# Reading a minibinder's interface with an SRPBCC family protein

The target is an SRPBCC family protein from Ferroplasmaceae, or possibly one domain of it. Its site spans helices, strands and loops, mixing nonpolar and positively charged side chains.

Target sequence: MEFKKEIEVNSDREDIWELIKDYKRIPEFWHGTRSIEKEGNYYMVQFAFPGKGKMQLKEDEDNFILSENYLKGPFTGEKTTQLYGNDPVKIVSVWNIKLSPMLRAFSNKLQGHFEQGTEDALKRIKDYFESS

Starting minibinder: NEYKIIDVKDLIEMLEAIIELVKKGNYKKAYRAVKALQMFVDQFTKEYDEEAEEEGEDDEKKKKVKRALKLLSYALNILEYIIKKKLAKLLNN

Predicted starting complex, target first:
């Protein structure tokens, strides 16, 4: 499944980037992820639905891209979050993932949930920076 | 805090999708889907009991949700049995 969501945030790009790149804060905004533990060069992810994932993170500070590469779990593939501009900042979340064989029967329903969860996560980030 | 990504309506719709796979004779995919949905129902049941008690939800609402989860679990057990039987028959031919 492949999809893109974006949102505009009226705030400083560097402040948003510090939040985006901090994996410990991902569960605060991305409620499909309940916890992340760093284990060596990998991150072990507990999801809100059944299953655990294993991923790698790549940070591109020059272009403000966080790449989450899921190697094992209920899905595999890549999610990227990229920032464009500055005050306002456009946050773009791009998903290019493949469901595990057990979940493929539910791909249409699960894509809807991933899309809605992404919209909700981006909205939480926007509200975080714009509330005051 | 809202931790639900999947609700009871979603679980019912996922069961309906499995029934369609069985009708089409796609028993291998149906079996994998039954096992996955059993995991979703089990996790949802455990988490719902904990959340409902903490939030003090209406007794009638709790009763309806628990009944729906029980029926889903029962239906999945029946589907699993039917699908296993169909798969075993195909492998013996």
């Amino acid at each position: 499944m492949e999809f893109k969501k974006e949102i505009e945030v009226n705030s400083d790009r560097e402040d948003i980037w510090e939040l985006i790149k901090d994996y410990k804060r991902i569960p605060e905004f991305w409620h499909g992820t309940r916890s992340i533990e760093k284990e060596g060069n990998y991150y072990m992810v507990q999801f809100a639905f059944p299953g655990k994932g294993k991923m790698q993170l790549k940070e591109d500070e020059d272009n403000f891209i966080l790449s989450e590469n899921y190697l094992k779990g209920p899905f595999t593939g890549e999610k990227t979050t990229q920032l464009y501009g500055n005050d306002p900042v456009k946050i773009v979340s791009v998903w290019n993932i493949k469901l595990s064989p057990m979940l493929r029967a539910f791909s249409n329903k699960l894509q809807g949930h991933f899309e809605q969860g992404t919209e909700d996560a981006l909205k939480r980030i926007k509200d975080y920076f714009e509330s005051s | 805090n809202e931790y639900k990504i999947i609700d009871v309506k979603d679980l019912i719709e996922m069961l309906e999708a499995i029934i369609e796979l069985v009708k089409k004779g796609n028993y291998k995919k149906a079996y994998r889907a039954v096992k996955a949905l059993q995991m979703f129902v089990d996790q949802f049941t455990k988490e719902y009991d904990e959340e409902a008690e903490e939030e003090g939800e209406d007794d009638e609402k709790k009763k309806k949700v628990k009944r729906a989860l029980k029926l889903l679990s029962y239906a999945l057990n029946i589907l699993e049995y039917i699908i296993k039987k169909k798969l075993a028959k195909l492998l013996n031919n």

The binder's N-terminal loop initially lies against target G32 and H113, and its first helix meets target F106, K109 and H113. Its second helix stretches from target A105 and F106, past P101, M102, F49 and P50, to R34.

All structures and effects on binding described here are computed, not measured. Each variant is compared with the parent sequence, meaning the best design so far. Edits always refer to the binder, and because they come in pairs, neither one's effect is isolated.

## The starting contacts of the loop and helices

Is the M14->L, A17->M variant expected to keep, gain or lose binding? It is expected to lose a great deal. Both original residues rest on target F106, and binder M14 also touches target K109. The variant cannot be placed reliably, so a poorer fit around that ring is only a guess.

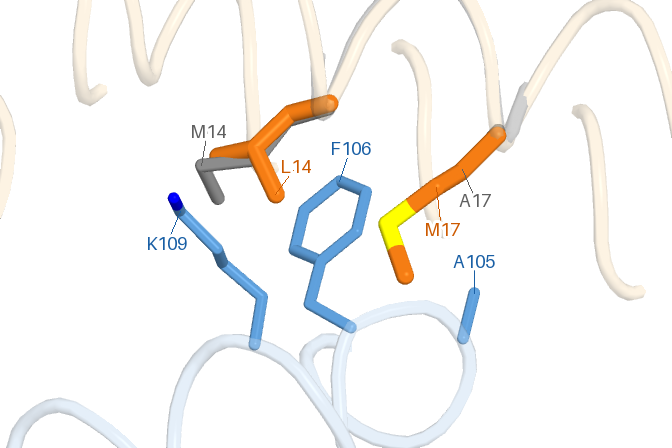
M14->L and A17->M beside target A105, F106 and K109, with old side chains gray, new ones orange and target residues blue. Throughout, dashed lines are the polar contacts of just the one model drawn; the text counts only contacts that most of the models share.

Do I6->S and D10->A damage binding? They do; predicted binding suffers badly. Binder I6 leans on target H113, while binder D10 hydrogen-bonds to that histidine and forms a salt bridge with target K109. No dependable model of the complex emerges, plausibly because nonpolar bulk and a negative charge disappear together.

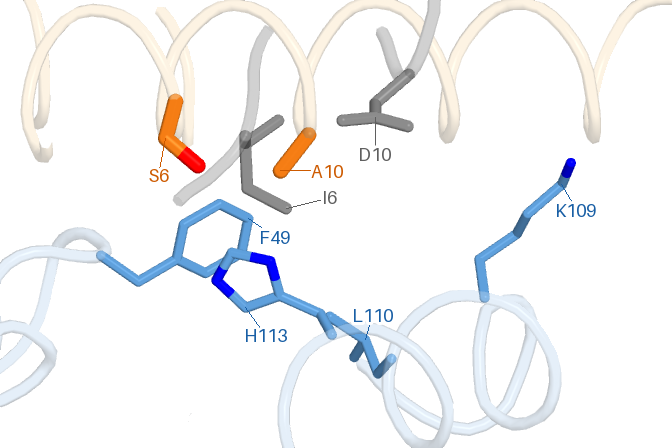
D10->A and I6->S near target F49, K109, L110 and H113.

Is the I5->W, A36->L variant likely to gain or lose affinity? It is likely to lose heavily. Binder I5 touches target G32 and H113, with a backbone hydrogen bond to the latter, and binder A36 faces target M102. Both replacements are larger and may crowd the site, though their positions are uncertain.

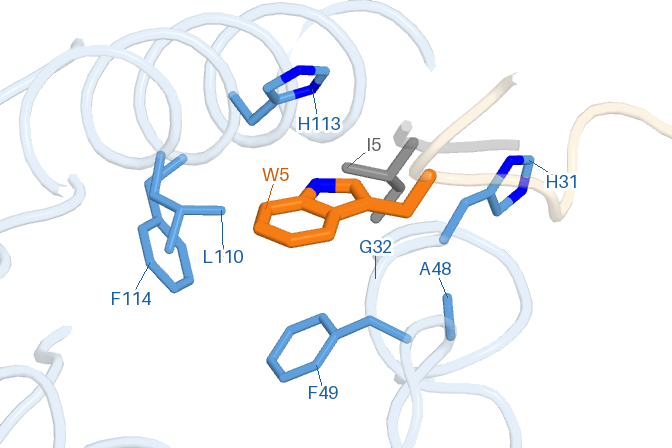
I5->W among target residues including H31, G32, A48 and H113.

Do E13->K and F40->L impair binding? Yes, modelled binding is severely impaired. Binder E13 pairs with target K109, and binder F40 nestles against target F49, P50 and L103. The new contacts are unknown, but lysine would set like charges side by side, and leucine offers less surface than the ring.

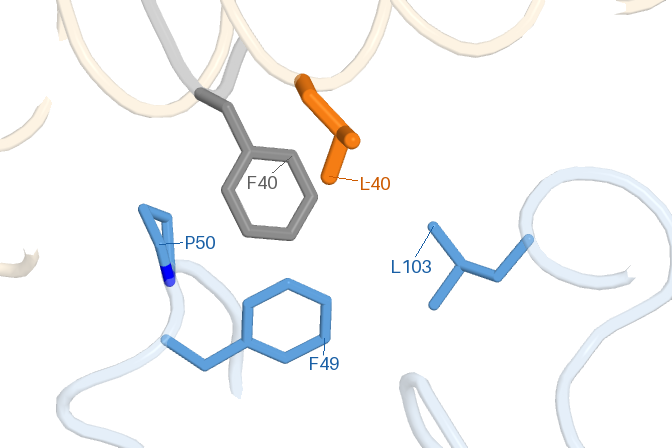
F40->L beside target F49, P50 and L103.

Should the pairing of E13->F and R32->E be avoided? Yes, predicted binding drops steeply. Phenylalanine cannot keep the salt bridge to target K109, and glutamate shortens the side chain lying on target P101 while reversing its charge. Without a trustworthy structure, either could be responsible.

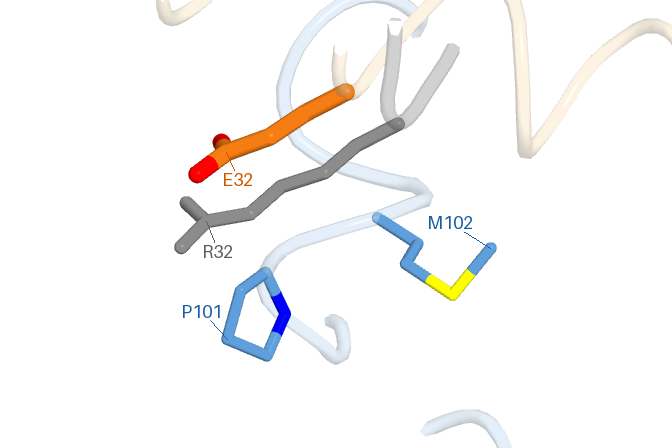
R32->E next to target P101 and M102.

With K35->S and E47->F, does the binder become less sticky? Yes, it is predicted to be far less sticky. Binder position 35 only grazes target M102, before and after. The new phenylalanine rests on target R34 where glutamate forms a salt bridge, and binder Q43 loses its hydrogen bond to the backbone of target A48. Nonpolar contact seems a poor substitute for these polar links.

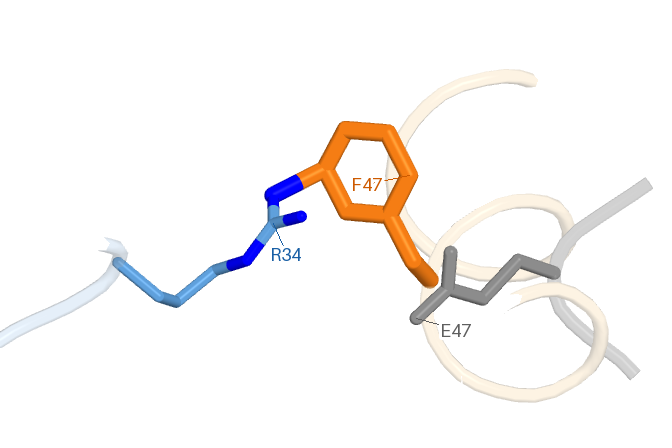
E47->F beside target R34.

## Around target M102, F49 and H113

Is the Y3->K, A36->G variant expected to keep, gain or lose binding? It is expected to gain, and it becomes the parent sequence. Binder Y3 brushes target R34 and A48, whereas lysine brushes only R34. Glycine largely gives up alanine's contact with target M102, which binder M39 now reaches. Removing a methyl group may let the helix settle differently, although the lysine could also contribute.

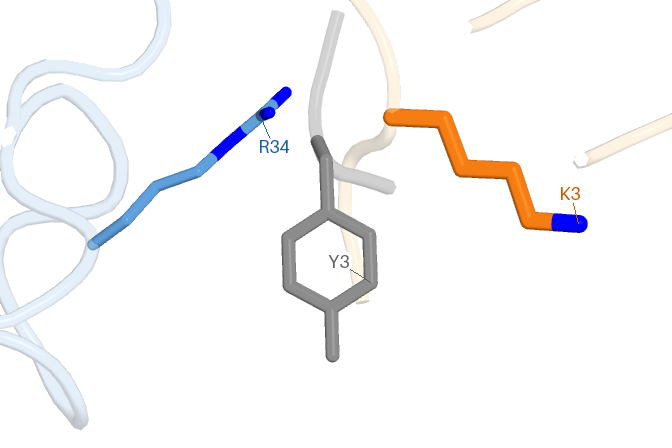
Y3->K near target R34.

Do G36->W and Q43->F damage binding? They do; computed binding suffers greatly. Tryptophan reaches target M102, L103 and F106, and phenylalanine adds target R34, A48 and F49 to glutamine's contact with P50. However, binder M39 leaves target M102, and binder F40 leaves target L103. The large rings may be making their contacts at the expense of a better existing fit.

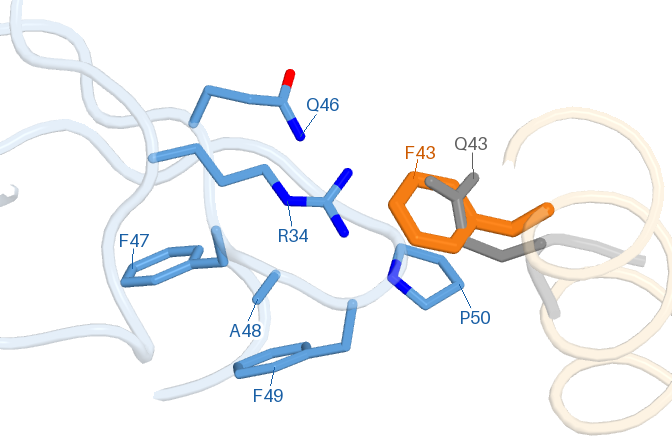
Q43->F among target R34, Q46, F47, A48, F49 and P50.

Is the I5->L, A33->M variant likely to gain or lose affinity? A large loss is likely. In the parent sequence, I5 fits against target A48 and H113, and binder A33 against target F106. The variant has no reliable placement; since both edits stay nonpolar, altered shape or size is a reasonable suspect.

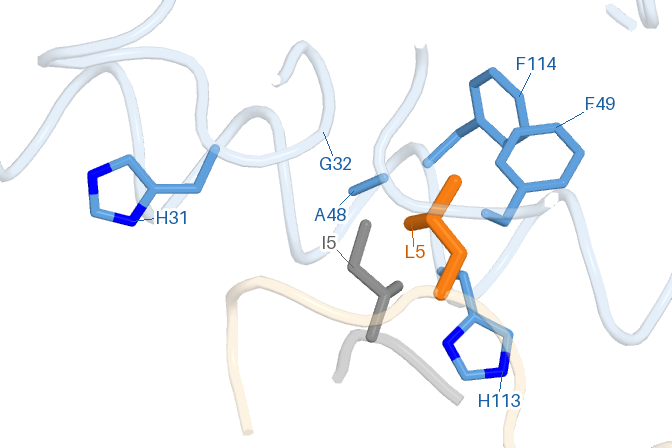
I5->L among target residues including H31, A48, F49 and H113.

Do E13->N and G36->A impair binding? Yes, predicted binding is much weaker, and the binder's position is uncertain. Asparagine removes a charge paired with target K109, while alanine restores the methyl group facing target M102. The starting design docks with that alanine present, which casts some suspicion on the lost charge.

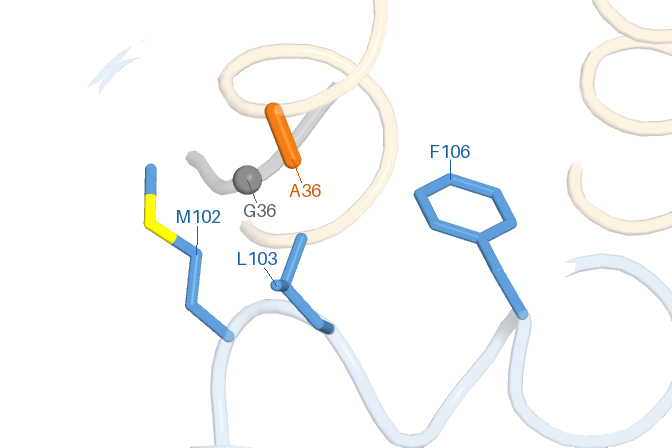
G36->A near target M102, L103 and F106.

Should F40->D with E47->D be avoided? Yes, modelled binding drops sharply. No convincing complex results, but the first edit would put a charge against nonpolar target F49, P50 and L103, where shedding water is costly. The second shortens the acid that reaches target R34.

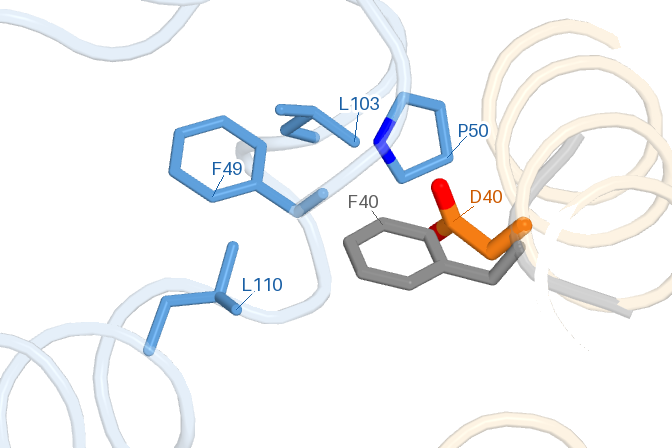
F40->D, laid onto the parent's pose, beside target F49, P50, L103 and L110.

With I6->A and D10->N, does the binder become less sticky? Yes, much less, by prediction. Alanine trims the side chain touching target H113, and asparagine can hydrogen-bond but cannot form a salt bridge with target K109. Either may matter, as the variant's contacts cannot be established.

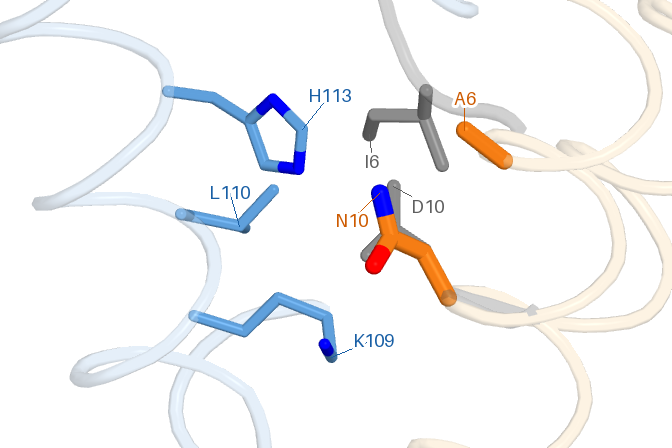
D10->N and I6->A, laid onto the parent's pose, near target K109, L110 and H113.

Is the I6->F, M39->A variant expected to keep, gain or lose binding? A gain is expected, and both edits join the parent sequence. Where isoleucine meets only target H113, phenylalanine also reaches F49 and L110. Alanine keeps methionine's contact with target P50 but loses M102, and binder Q43 comes away from target P50. The ring plausibly fills a nonpolar recess well enough to outweigh these losses.

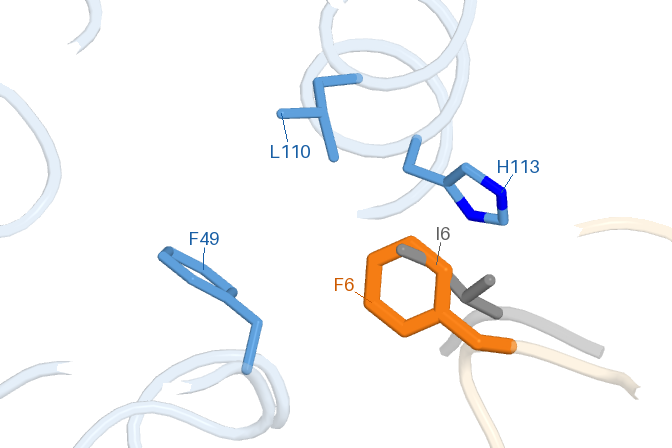
I6->F beside target F49, L110 and H113.

## The helices along target K109 and F106

Do M14->V and Q43->V damage binding? They do; predicted binding suffers severely. Binder M14 spans target F106 and K109, while binder Q43 now touches target F49 and hydrogen-bonds to the backbone of target F47 and A48. The new arrangement is unresolved, but valine is shorter, lacks a polar side chain and suits helices less well.

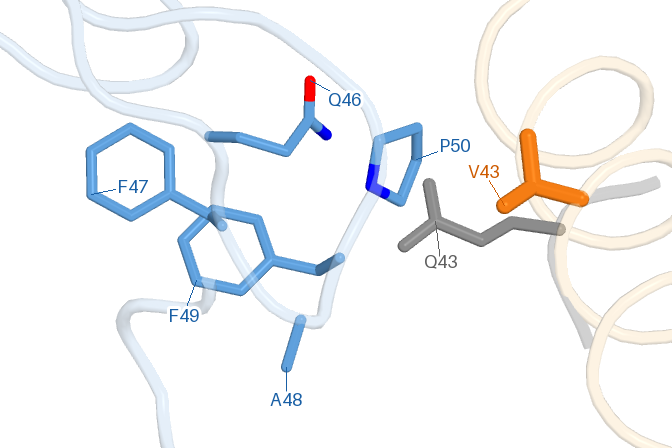
Q43->V, laid onto the parent's pose, beside target Q46 through P50.

Is the D10->V, R32->L variant likely to gain or lose affinity? It is likely to lose a lot. Leucine adds target M102 to arginine's contact with P101. Valine, however, gives up the salt bridge to target K109 and the hydrogen bond to H113, which it merely skims. Binder K3, I5 and M14 also lose links to target R34, A48 and K109, respectively, suggesting a wider loosening.

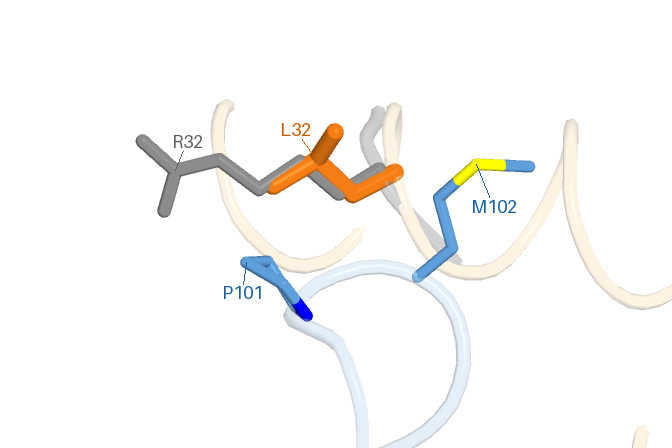
R32->L beside target P101 and M102.

Do D10->T and L21->Y impair binding? Yes, computed binding is greatly impaired. Threonine lacks the charge that aspartate presents to target K109 and H113, and tyrosine enlarges a side chain that scarcely reaches target A105. No reliable structure explains the result, though it matches the other variants lacking binder D10.

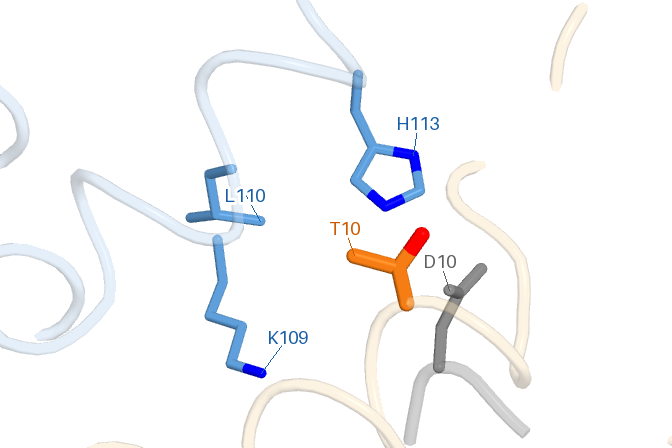
D10->T near target K109, L110 and H113.

Should I18->V with E47->N be avoided? Yes, predicted binding drops, though less steeply than in the preceding variant. Valine keeps isoleucine's contact with target F106, but asparagine trades the salt bridge with target R34 for glancing contact with R34 and A48. Also lost are binder E2's salt bridge to target R124, binder K3's backbone hydrogen bond to target R34 and binder D10's packing against target K109. New packing by binder A17, F40 and Q43 apparently fails to compensate.

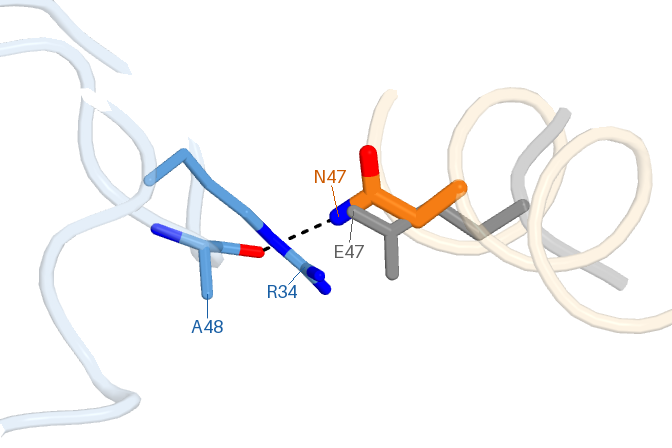
E47->N near target R34 and A48.

With D10->N and K35->Y, does the binder become less sticky? Yes, it is modelled as far less sticky. Tyrosine meets target M102 more fully than lysine does, but asparagine has only a hydrogen bond to target K109, without the salt bridge or the bond to H113. Binder E2, K3 and I5 lose contacts too, again suggesting that the aspartate helps seat the loop.

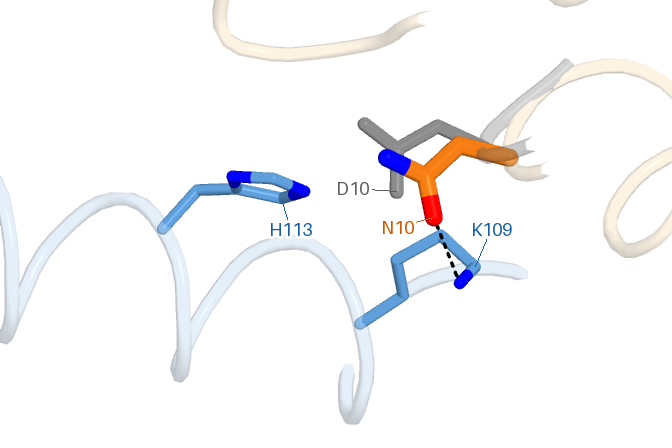
D10->N beside target K109 and H113.

Is the E13->D, A17->I variant expected to keep, gain or lose binding? It is expected to gain, and both edits are kept. Aspartate preserves glutamate's salt bridge with target K109. Binder A17 has no consistent contact in the parent sequence, whereas isoleucine reaches target A105 and F106. That added packing may explain the gain, which comes despite binder E2 losing its salt bridge to target R124.

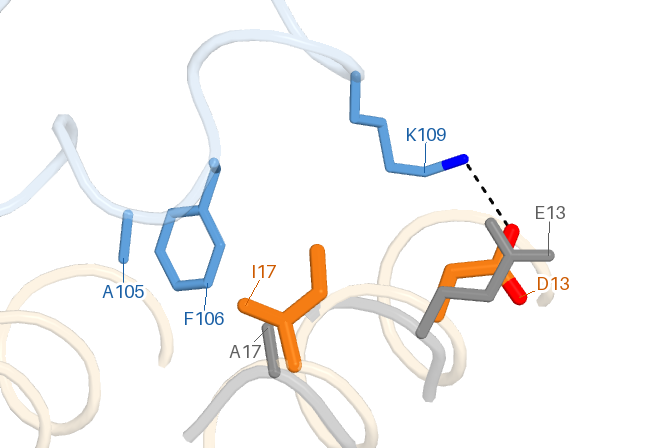
E13->D and A17->I beside target A105, F106 and K109.

## What this target wants from a binder

The best design overall carries Y3->K, I6->F, E13->D, A17->I, A36->G and M39->A. Its predicted binding is far better than the starting design's, and its interface is modelled with confidence.

Final sequence: NEKKIFDVKDLIDMLEIIIELVKKGNYKKAYRAVKGLQAFVDQFTKEYDEEAEEEGEDDEKKKKVKRALKLLSYALNILEYIIKKKLAKLLNN

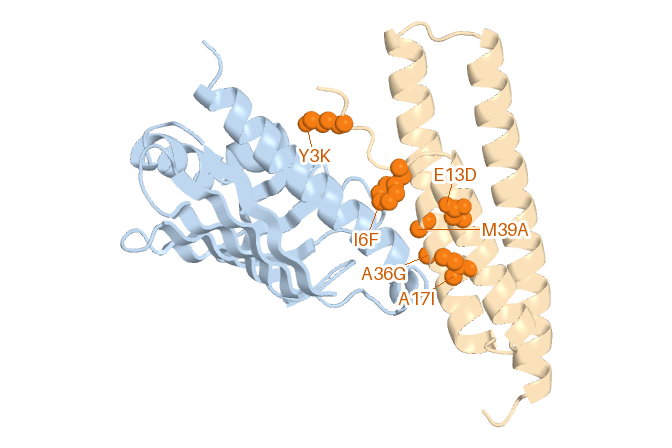
The whole final complex, with the target pale blue, the binder pale orange and side chains that differ from the start as orange spheres.

The predictions favor acids opposite the target's positive charges: binder D10 and either acid at position 13 for target K109, and binder E47 for target R34. Every variant that removes one of these charges fares worse, although each carries a second edit. Hydrogen bonds from binder D10 and the I5 backbone to target H113, and from binder Q43 to the backbone of target F47 and A48, add to the polar framework.

They also favor closely fitted nonpolar side chains. Binder F6 sits against target F49, L110 and H113, and binder F40 against target F49, P50 and L103, while binder M14, I17, I18 and A33 surround target F106. Small residues appear to suit binder positions 36 and 39, near target M102 and P50.

With the caution that paired edits require, the predictions argue against neutralizing those acids, enlarging binder positions 33 or 36, shrinking positions 6 or 40, or replacing binder I5, M14 or Q43. Extra nonpolar contact appears to pay only when the salt bridges to target K109 and R34 and the central packing survive.